Student: One phenylalanine on a strand of this target, a PorT family protein from Bacteroidota, is touched by both chains of an antibody Fv.

The target sequence is: MKKLLASFFTAALLVSFVSTTSAQVRFGVKAGLNLANMSYSNFGELEPETSMLPTFMVGGQAEFDFSENLGLGVGLQLNGKGAKTTTEFLSETFETKSNPMYLQVPIMLQYRNMGFFAAVGPYVGFGLFGKAKTDGAEDEDLSFGNSEDDDLAPLDYGAGVEVGYEFGSLRATASYNLGLANAIPKDVREGTDFKATHGVIGIALAYLFGGE

The starting Fv is: VH: DVQLQESGPSLVKPSQTLSLTCSVTGDLIEFSVNSWIRKFPGNRLEYMGYVFSEDLTDYNPSLKSRISITRDTSKNQYYLDLNSVTTEDTATYYCANNGLLYWGQGTLVTVSA VL: DIVLTQSPATLSVTPGNSVSLSCRASQSVDHDLHWYQQKSHESPRLLIKYADELVSGIPSRFSGSGSGTDFTLSINSVETEDFGMYFCQQSFKNQLTFGGGTKLEIK

How do they fit together?

Tutor: That is target Phe89, counting sequentially along each chain rather than by an antibody numbering scheme. With target Phe94, it meets heavy-chain Val33 and Tyr50, while the light chain also reaches target Leu90 and Glu92. Heavy-chain Leu28 lies against another hydrophobic patch, target Phe43, Val188 and Phe194. Every structure and binding outcome here is computed, not measured.

Student: After heavy-chain D27L/Y50F, does the Fv bind more or less avidly?

Tutor: Much less avidly, the prediction suggests. Heavy-chain Asp27 starts against target Leu46, and heavy-chain Tyr50 hydrogen-bonds to target Glu92. Phenylalanine lacks the hydroxyl for that bond, but the variant cannot be placed reliably, so the cause is open. The start remains the working design.

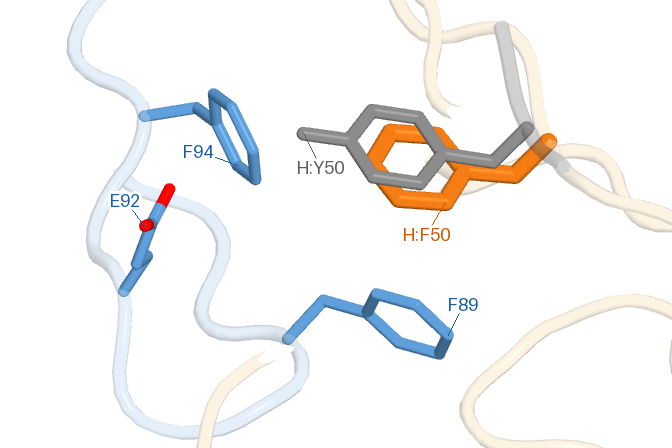
Heavy-chain Y50F near target Phe89, Glu92 and Phe94, with the old side chain gray, the new one orange and target residues blue. Each close-up shows one of several predicted models, with close polar atoms joined by dashes; some don't hold up in repeat predictions, and the text doesn't count them.

Student: Is heavy-chain D55T with light-chain F92Y beneficial, detrimental or neutral?

Tutor: Beneficial, as modelled. Heavy-chain Asp55 hydrogen-bonds to the backbone of target Glu138 but sits near its negative charge. Threonine keeps the bond, plausibly without the repulsion. Heavy-chain Tyr50 loses its bond to target Glu92, so that bond seems dispensable. Light-chain position 92 makes no lasting contact either way, though an indirect effect is possible. Both mutations enter the working design.

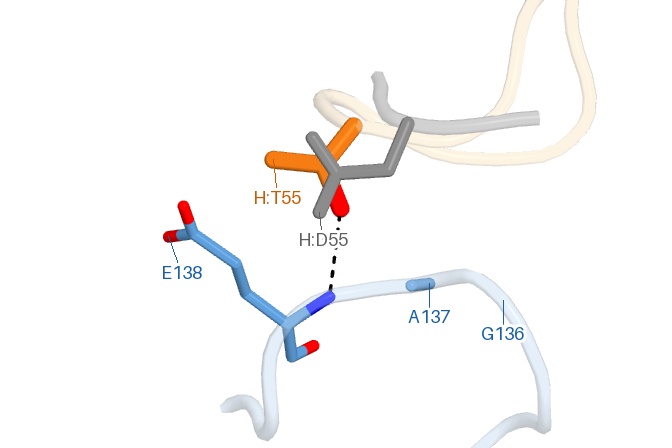
Heavy-chain D55T beside target Gly136, Ala137 and Glu138.

Student: What would you expect from heavy-chain L56I with light-chain S91D?

Tutor: Expect much weaker binding. Heavy-chain Ile56 touches target Phe94 and Ala137 just as leucine does. Light-chain Ser91 rests against target Leu90, whereas aspartate only grazes it, and a charge may sit poorly beside that hydrophobic side chain. We keep neither mutation.

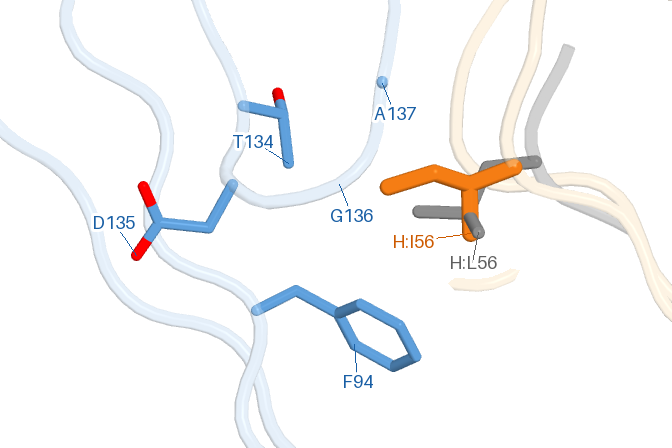
Heavy-chain L56I near target Phe94 and Ala137.

Student: Would you categorise heavy-chain L28F/V33Y as affinity-enhancing, affinity-reducing or affinity-neutral?

Tutor: Strongly affinity-reducing, by prediction. Heavy-chain Leu28 and Val33 each already meet a hydrophobic patch, and larger rings might crowd them. That is a guess, since no dependable arrangement emerges for this variant.

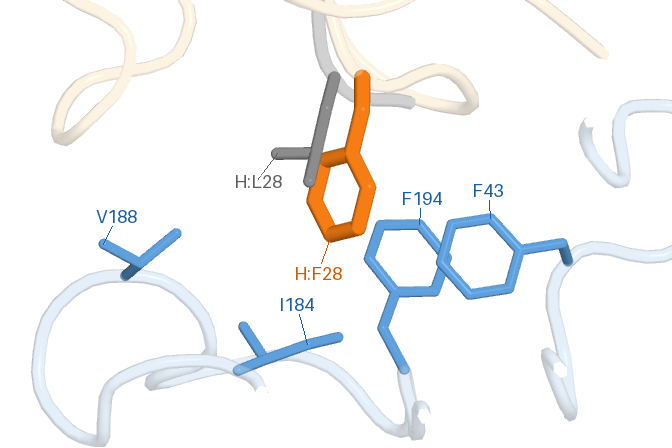
Heavy-chain L28F near target Phe43, Val188 and Phe194.

Student: Should I prioritize heavy-chain L28M/L56I?

Tutor: No, predicted binding falls sharply. Heavy-chain Met28 keeps target Phe43 and Phe194 but misses Val188, perhaps because a flexible, unbranched chain fills the patch less well. Heavy-chain Ile56 adds target Thr134, yet it appears in both this and an earlier large drop, so it is suspect too.

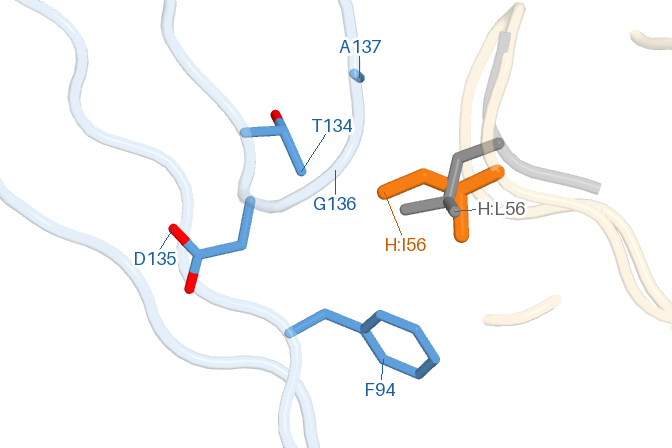
Heavy-chain L56I near target Phe94, Thr134 and Ala137.

Student: Does heavy-chain Y50W/F52Y make binding more or less avid?

Tutor: Less avid, the model indicates. Heavy-chain Trp50 retains target Phe89 and Phe94, and the new hydroxyl of heavy-chain Tyr52 bonds to target Thr87 and Thr96. Elsewhere, heavy-chain Asp27 loses the working design's bonds to the backbone of target Gly44 and Leu46. Extra bulk may disturb the overall fit, offsetting the new bonds.

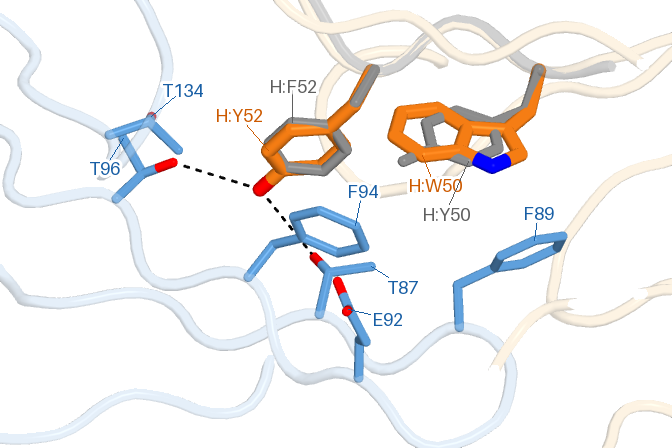
Heavy-chain Y50W/F52Y near target Thr87, Phe89, Phe94 and Thr96.

Student: Which label fits heavy-chain L28K/G99I?

Tutor: Highly detrimental, in the prediction. The Fv shifts, and heavy-chain Lys28 trades the hydrophobic patch for a salt bridge with target Asp151. Heavy-chain Gly99 skims target Phe89 and Leu90, while isoleucine finds no lasting contact. The salt bridge probably cannot repay the lost burial of leucine.

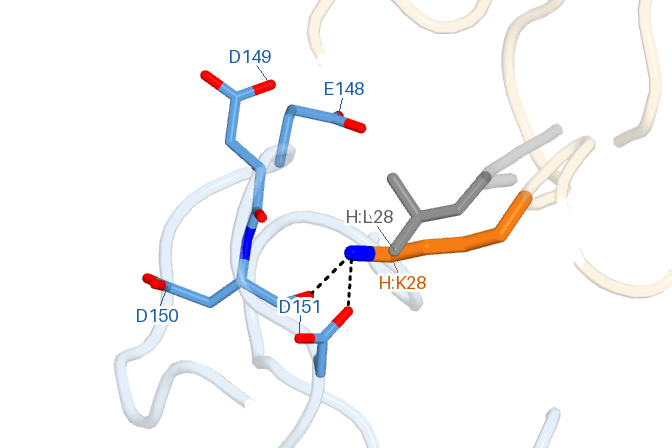
Heavy-chain L28K near target Asp149, Asp150 and Asp151, with the old binder laid onto the new pose.

Student: What should I expect if I apply heavy-chain Y50D/L56K?

Tutor: Far weaker binding is expected. Heavy-chain Tyr50 and Leu56 both cover target Phe94, and charged groups there would presumably be costly to shield from water. The modelled complex is too uncertain to reveal new contacts.

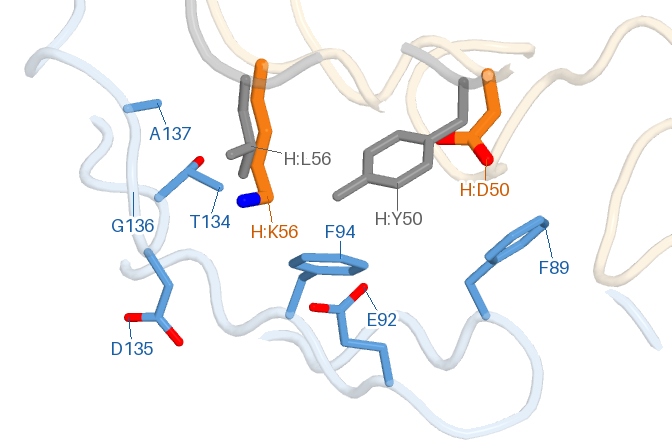
Heavy-chain Y50D/L56K near target Phe89, Phe94 and Ala137.

Student: How would you categorise heavy-chain D27L with light-chain N94R?

Tutor: As markedly affinity-reducing, by computation. Heavy-chain Leu27 still touches target Leu46 but cannot make aspartate's bonds to the target backbone, and heavy-chain Phe31 loses target Phe43. Light-chain Arg94 replaces asparagine's hydrogen bond to target Glu92 with a salt bridge. Leucine may unsettle its loop, but the two mutations' effects cannot be separated.

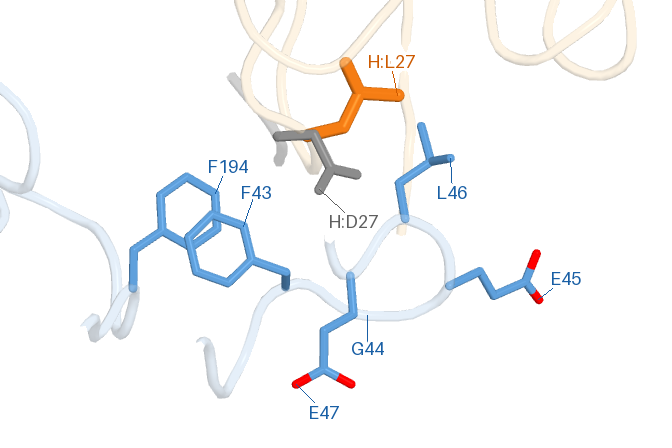
Heavy-chain D27L beside target Gly44, Glu45 and Leu46.

Student: Does heavy-chain Y50I/F52V deserve priority?

Tutor: No, modelled binding falls. Heavy-chain Ile50 still reaches target Phe89 and Phe94. Heavy-chain Phe52 spans target Thr87, Phe94 and Thr134, whereas valine reaches only Phe94. The smaller side chains likely cover too little of these strands.

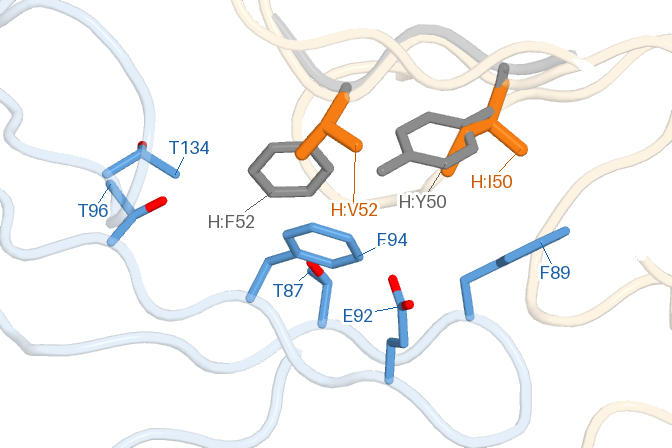
Heavy-chain Y50I/F52V near target Thr87, Phe89, Phe94 and Thr134.

Student: After heavy-chain D27G/S53T, is binding more or less avid?

Tutor: More avid, the model indicates. Heavy-chain Gly27 gives up aspartate's bonds to the target backbone but removes a negative charge near target Glu45. Heavy-chain Ser53 only brushes the target, while threonine, with its extra methyl, settles against target Thr134 and Ala137. Light-chain His34 and Tyr50 also gain contact with target Leu90. Either mutation could be responsible, and both join the working design.

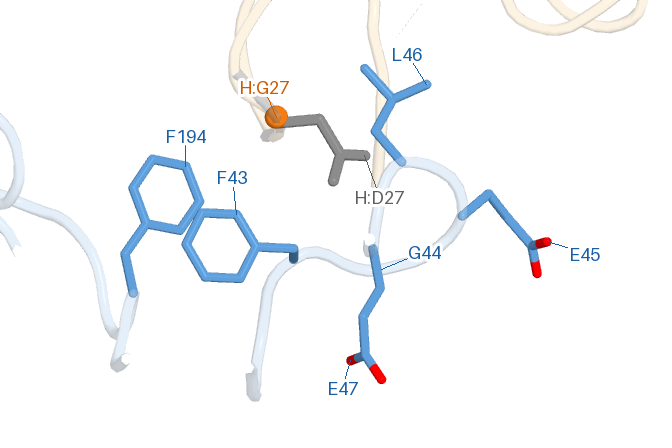
Heavy-chain D27G beside target Phe43, Glu45, Leu46 and Phe194.

Student: Choose a label for heavy-chain G27D/F31L.

Tutor: Detrimental, as predicted. Restored heavy-chain Asp27 touches target Leu46 without regaining its backbone bonds. Heavy-chain Leu31 keeps target Phe43 and Pro48 but loses Tyr40, which phenylalanine reaches. The ring may matter, although the returning charge could also contribute.

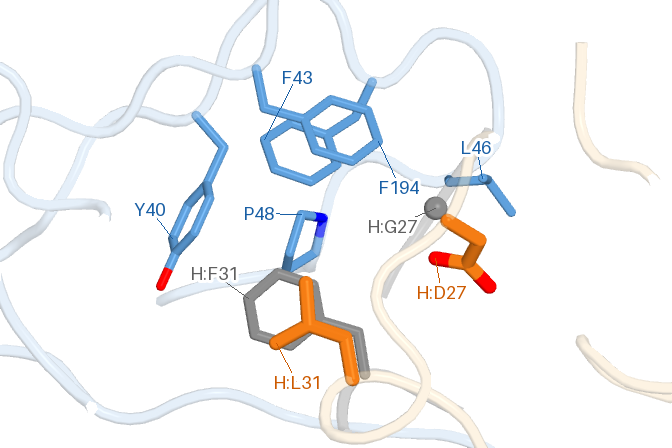
Heavy-chain G27D/F31L near target Tyr40, Phe43, Leu46 and Pro48.

Student: What would you expect from heavy-chain G27A/L56Y?

Tutor: Expect weaker binding. Heavy-chain Ala27 meets target Leu46 more fully than glycine does. Heavy-chain Tyr56 adds target Thr134 to leucine's contacts, while heavy-chain Thr53 loses that same residue. The ring may simply displace its neighbour.

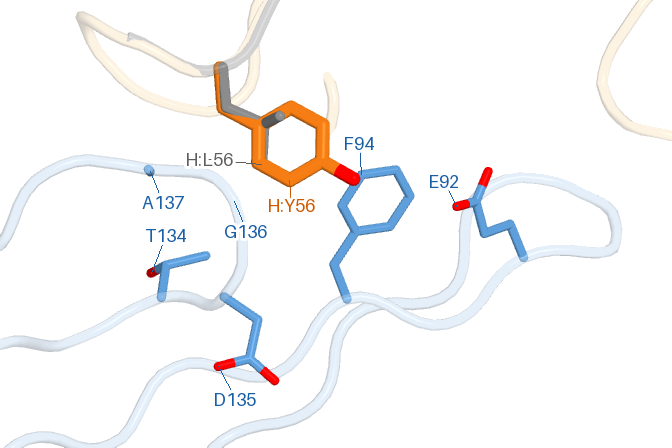
Heavy-chain L56Y near target Phe94, Thr134 and Ala137.

Student: Which affinity category does heavy-chain L28D/T53A fall into?

Tutor: Strongly affinity-reducing, in the model. Heavy-chain Asp28 holds only target Phe43, losing Val188 and Phe194. Heavy-chain Ala53 loses target Ala137 and scarcely reaches Thr134. Both remove nonpolar surface, and aspartate's charge probably suits the hydrophobic patch poorly.

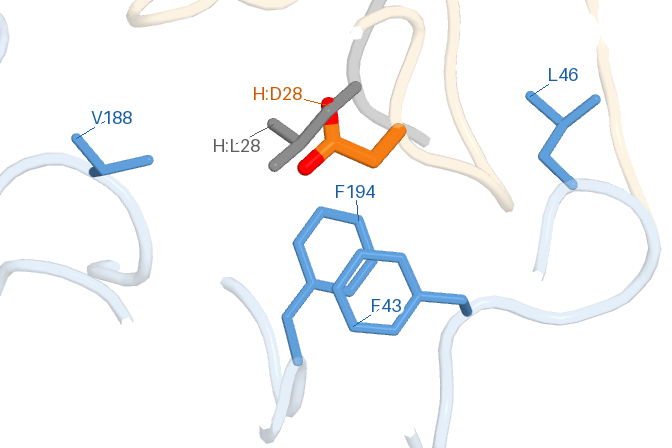
Heavy-chain L28D near target Phe43, Val188 and Phe194.

Student: Should I put heavy-chain G27F/V33M high among the binders to make?

Tutor: No, predicted binding drops steeply. Heavy-chain Phe27 lies against target Leu46, and heavy-chain Met33 extends beyond valine's contacts to target Thr87. However, heavy-chain Tyr50 and Phe52 both lose target Phe94, suggesting that added bulk pushes the aromatic cluster apart.

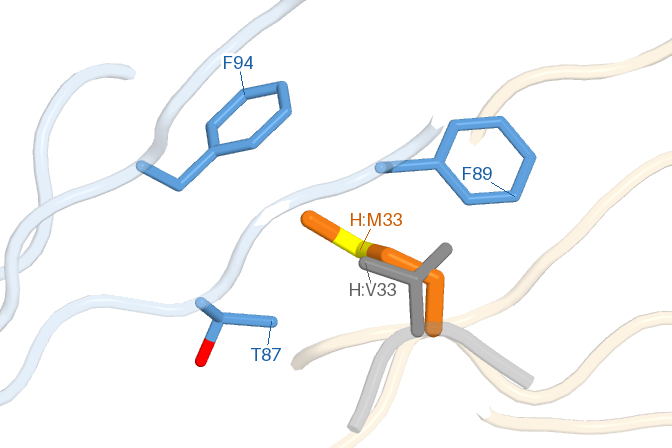
Heavy-chain V33M near target Thr87, Phe89 and Phe94.

Student: With heavy-chain Y50G/N98K, does the Fv bind more or less avidly?

Tutor: Far less avidly, by prediction. Heavy-chain Lys98 keeps asparagine's contact with target Leu46 and adds a bond to the backbone of target Glu45. Heavy-chain Gly50, however, has no side chain to cover target Phe89 and Phe94. That gap plausibly outweighs the new bond.

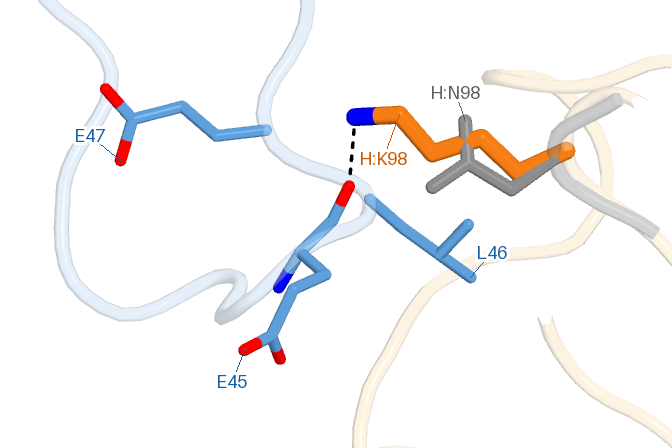
Heavy-chain N98K beside target Glu45, Leu46 and Glu47.

Student: Is heavy-chain L28T/N98R beneficial, detrimental or neutral?

Tutor: Very detrimental, as computed. Heavy-chain Arg98 bonds to the backbone of target Glu45, as lysine does, without a salt bridge. Heavy-chain Thr28 keeps only target Phe43, and light-chain His34 and Tyr50 slip off target Leu90. Threonine seems too short and polar for leucine's place, though arginine may share the blame.

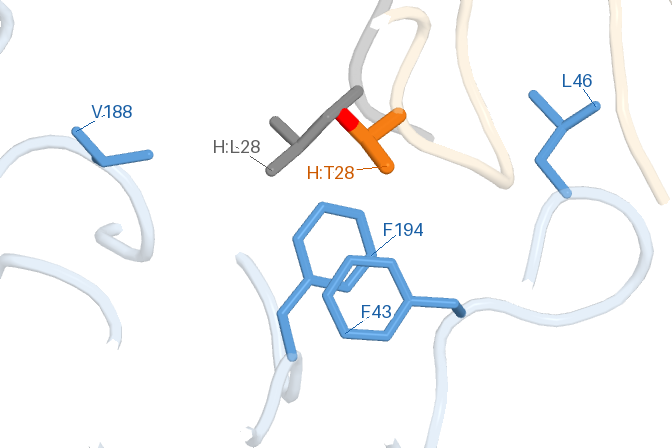
Heavy-chain L28T near target Phe43, Val188 and Phe194.

Student: Which design comes out best overall?

Tutor: The working design, carrying heavy-chain D27G/S53T/D55T and light-chain F92Y. It is predicted to bind better than the start, with moderate confidence in its interface.

Its sequence is: VH: DVQLQESGPSLVKPSQTLSLTCSVTGGLIEFSVNSWIRKFPGNRLEYMGYVFTETLTDYNPSLKSRISITRDTSKNQYYLDLNSVTTEDTATYYCANNGLLYWGQGTLVTVSA VL: DIVLTQSPATLSVTPGNSVSLSCRASQSVDHDLHWYQQKSHESPRLLIKYADELVSGIPSRFSGSGSGTDFTLSINSVETEDFGMYFCQQSYKNQLTFGGGTKLEIK

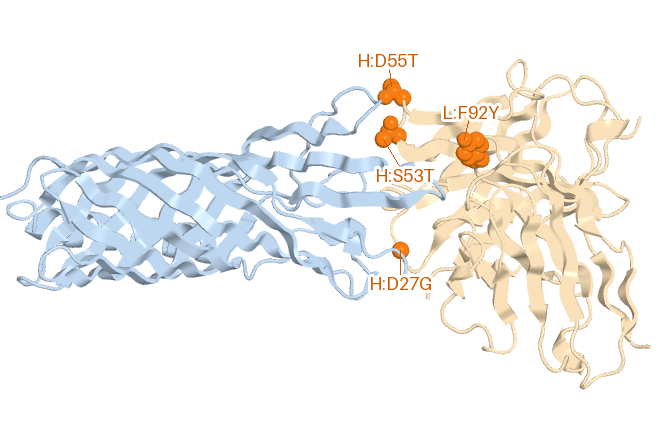
The final complex, with the target pale blue, the binder pale orange and side chains that differ from the start as orange spheres.

Student: So what does this target want from a binder?

Tutor: The predictions favor close coverage of its hydrophobic patches, though paired mutations make each position's role an inference. Heavy-chain Leu28 suits target Phe43, Val188 and Phe194; every variant replacing it fares much worse. Beside it, heavy-chain Phe31 supplies a ring that reaches target Tyr40.

Around target Phe89 and Phe94, the predictions favor compact heavy-chain Val33, aromatic Tyr50 and Phe52, and aliphatic Leu56. Light-chain Ser91 and Leu96 meet target Leu90, and light-chain Asn94 offers target Glu92 a neutral hydrogen-bond partner.

Near the target's acidic loops, they favor small, uncharged residues: glycine at heavy-chain 27 and threonine at heavy-chain 53 and 55. They disfavor charges against the hydrophobic patches, enlarging or hollowing out the aromatic cluster, and giving up hydrophobic contact for a new hydrogen bond or salt bridge.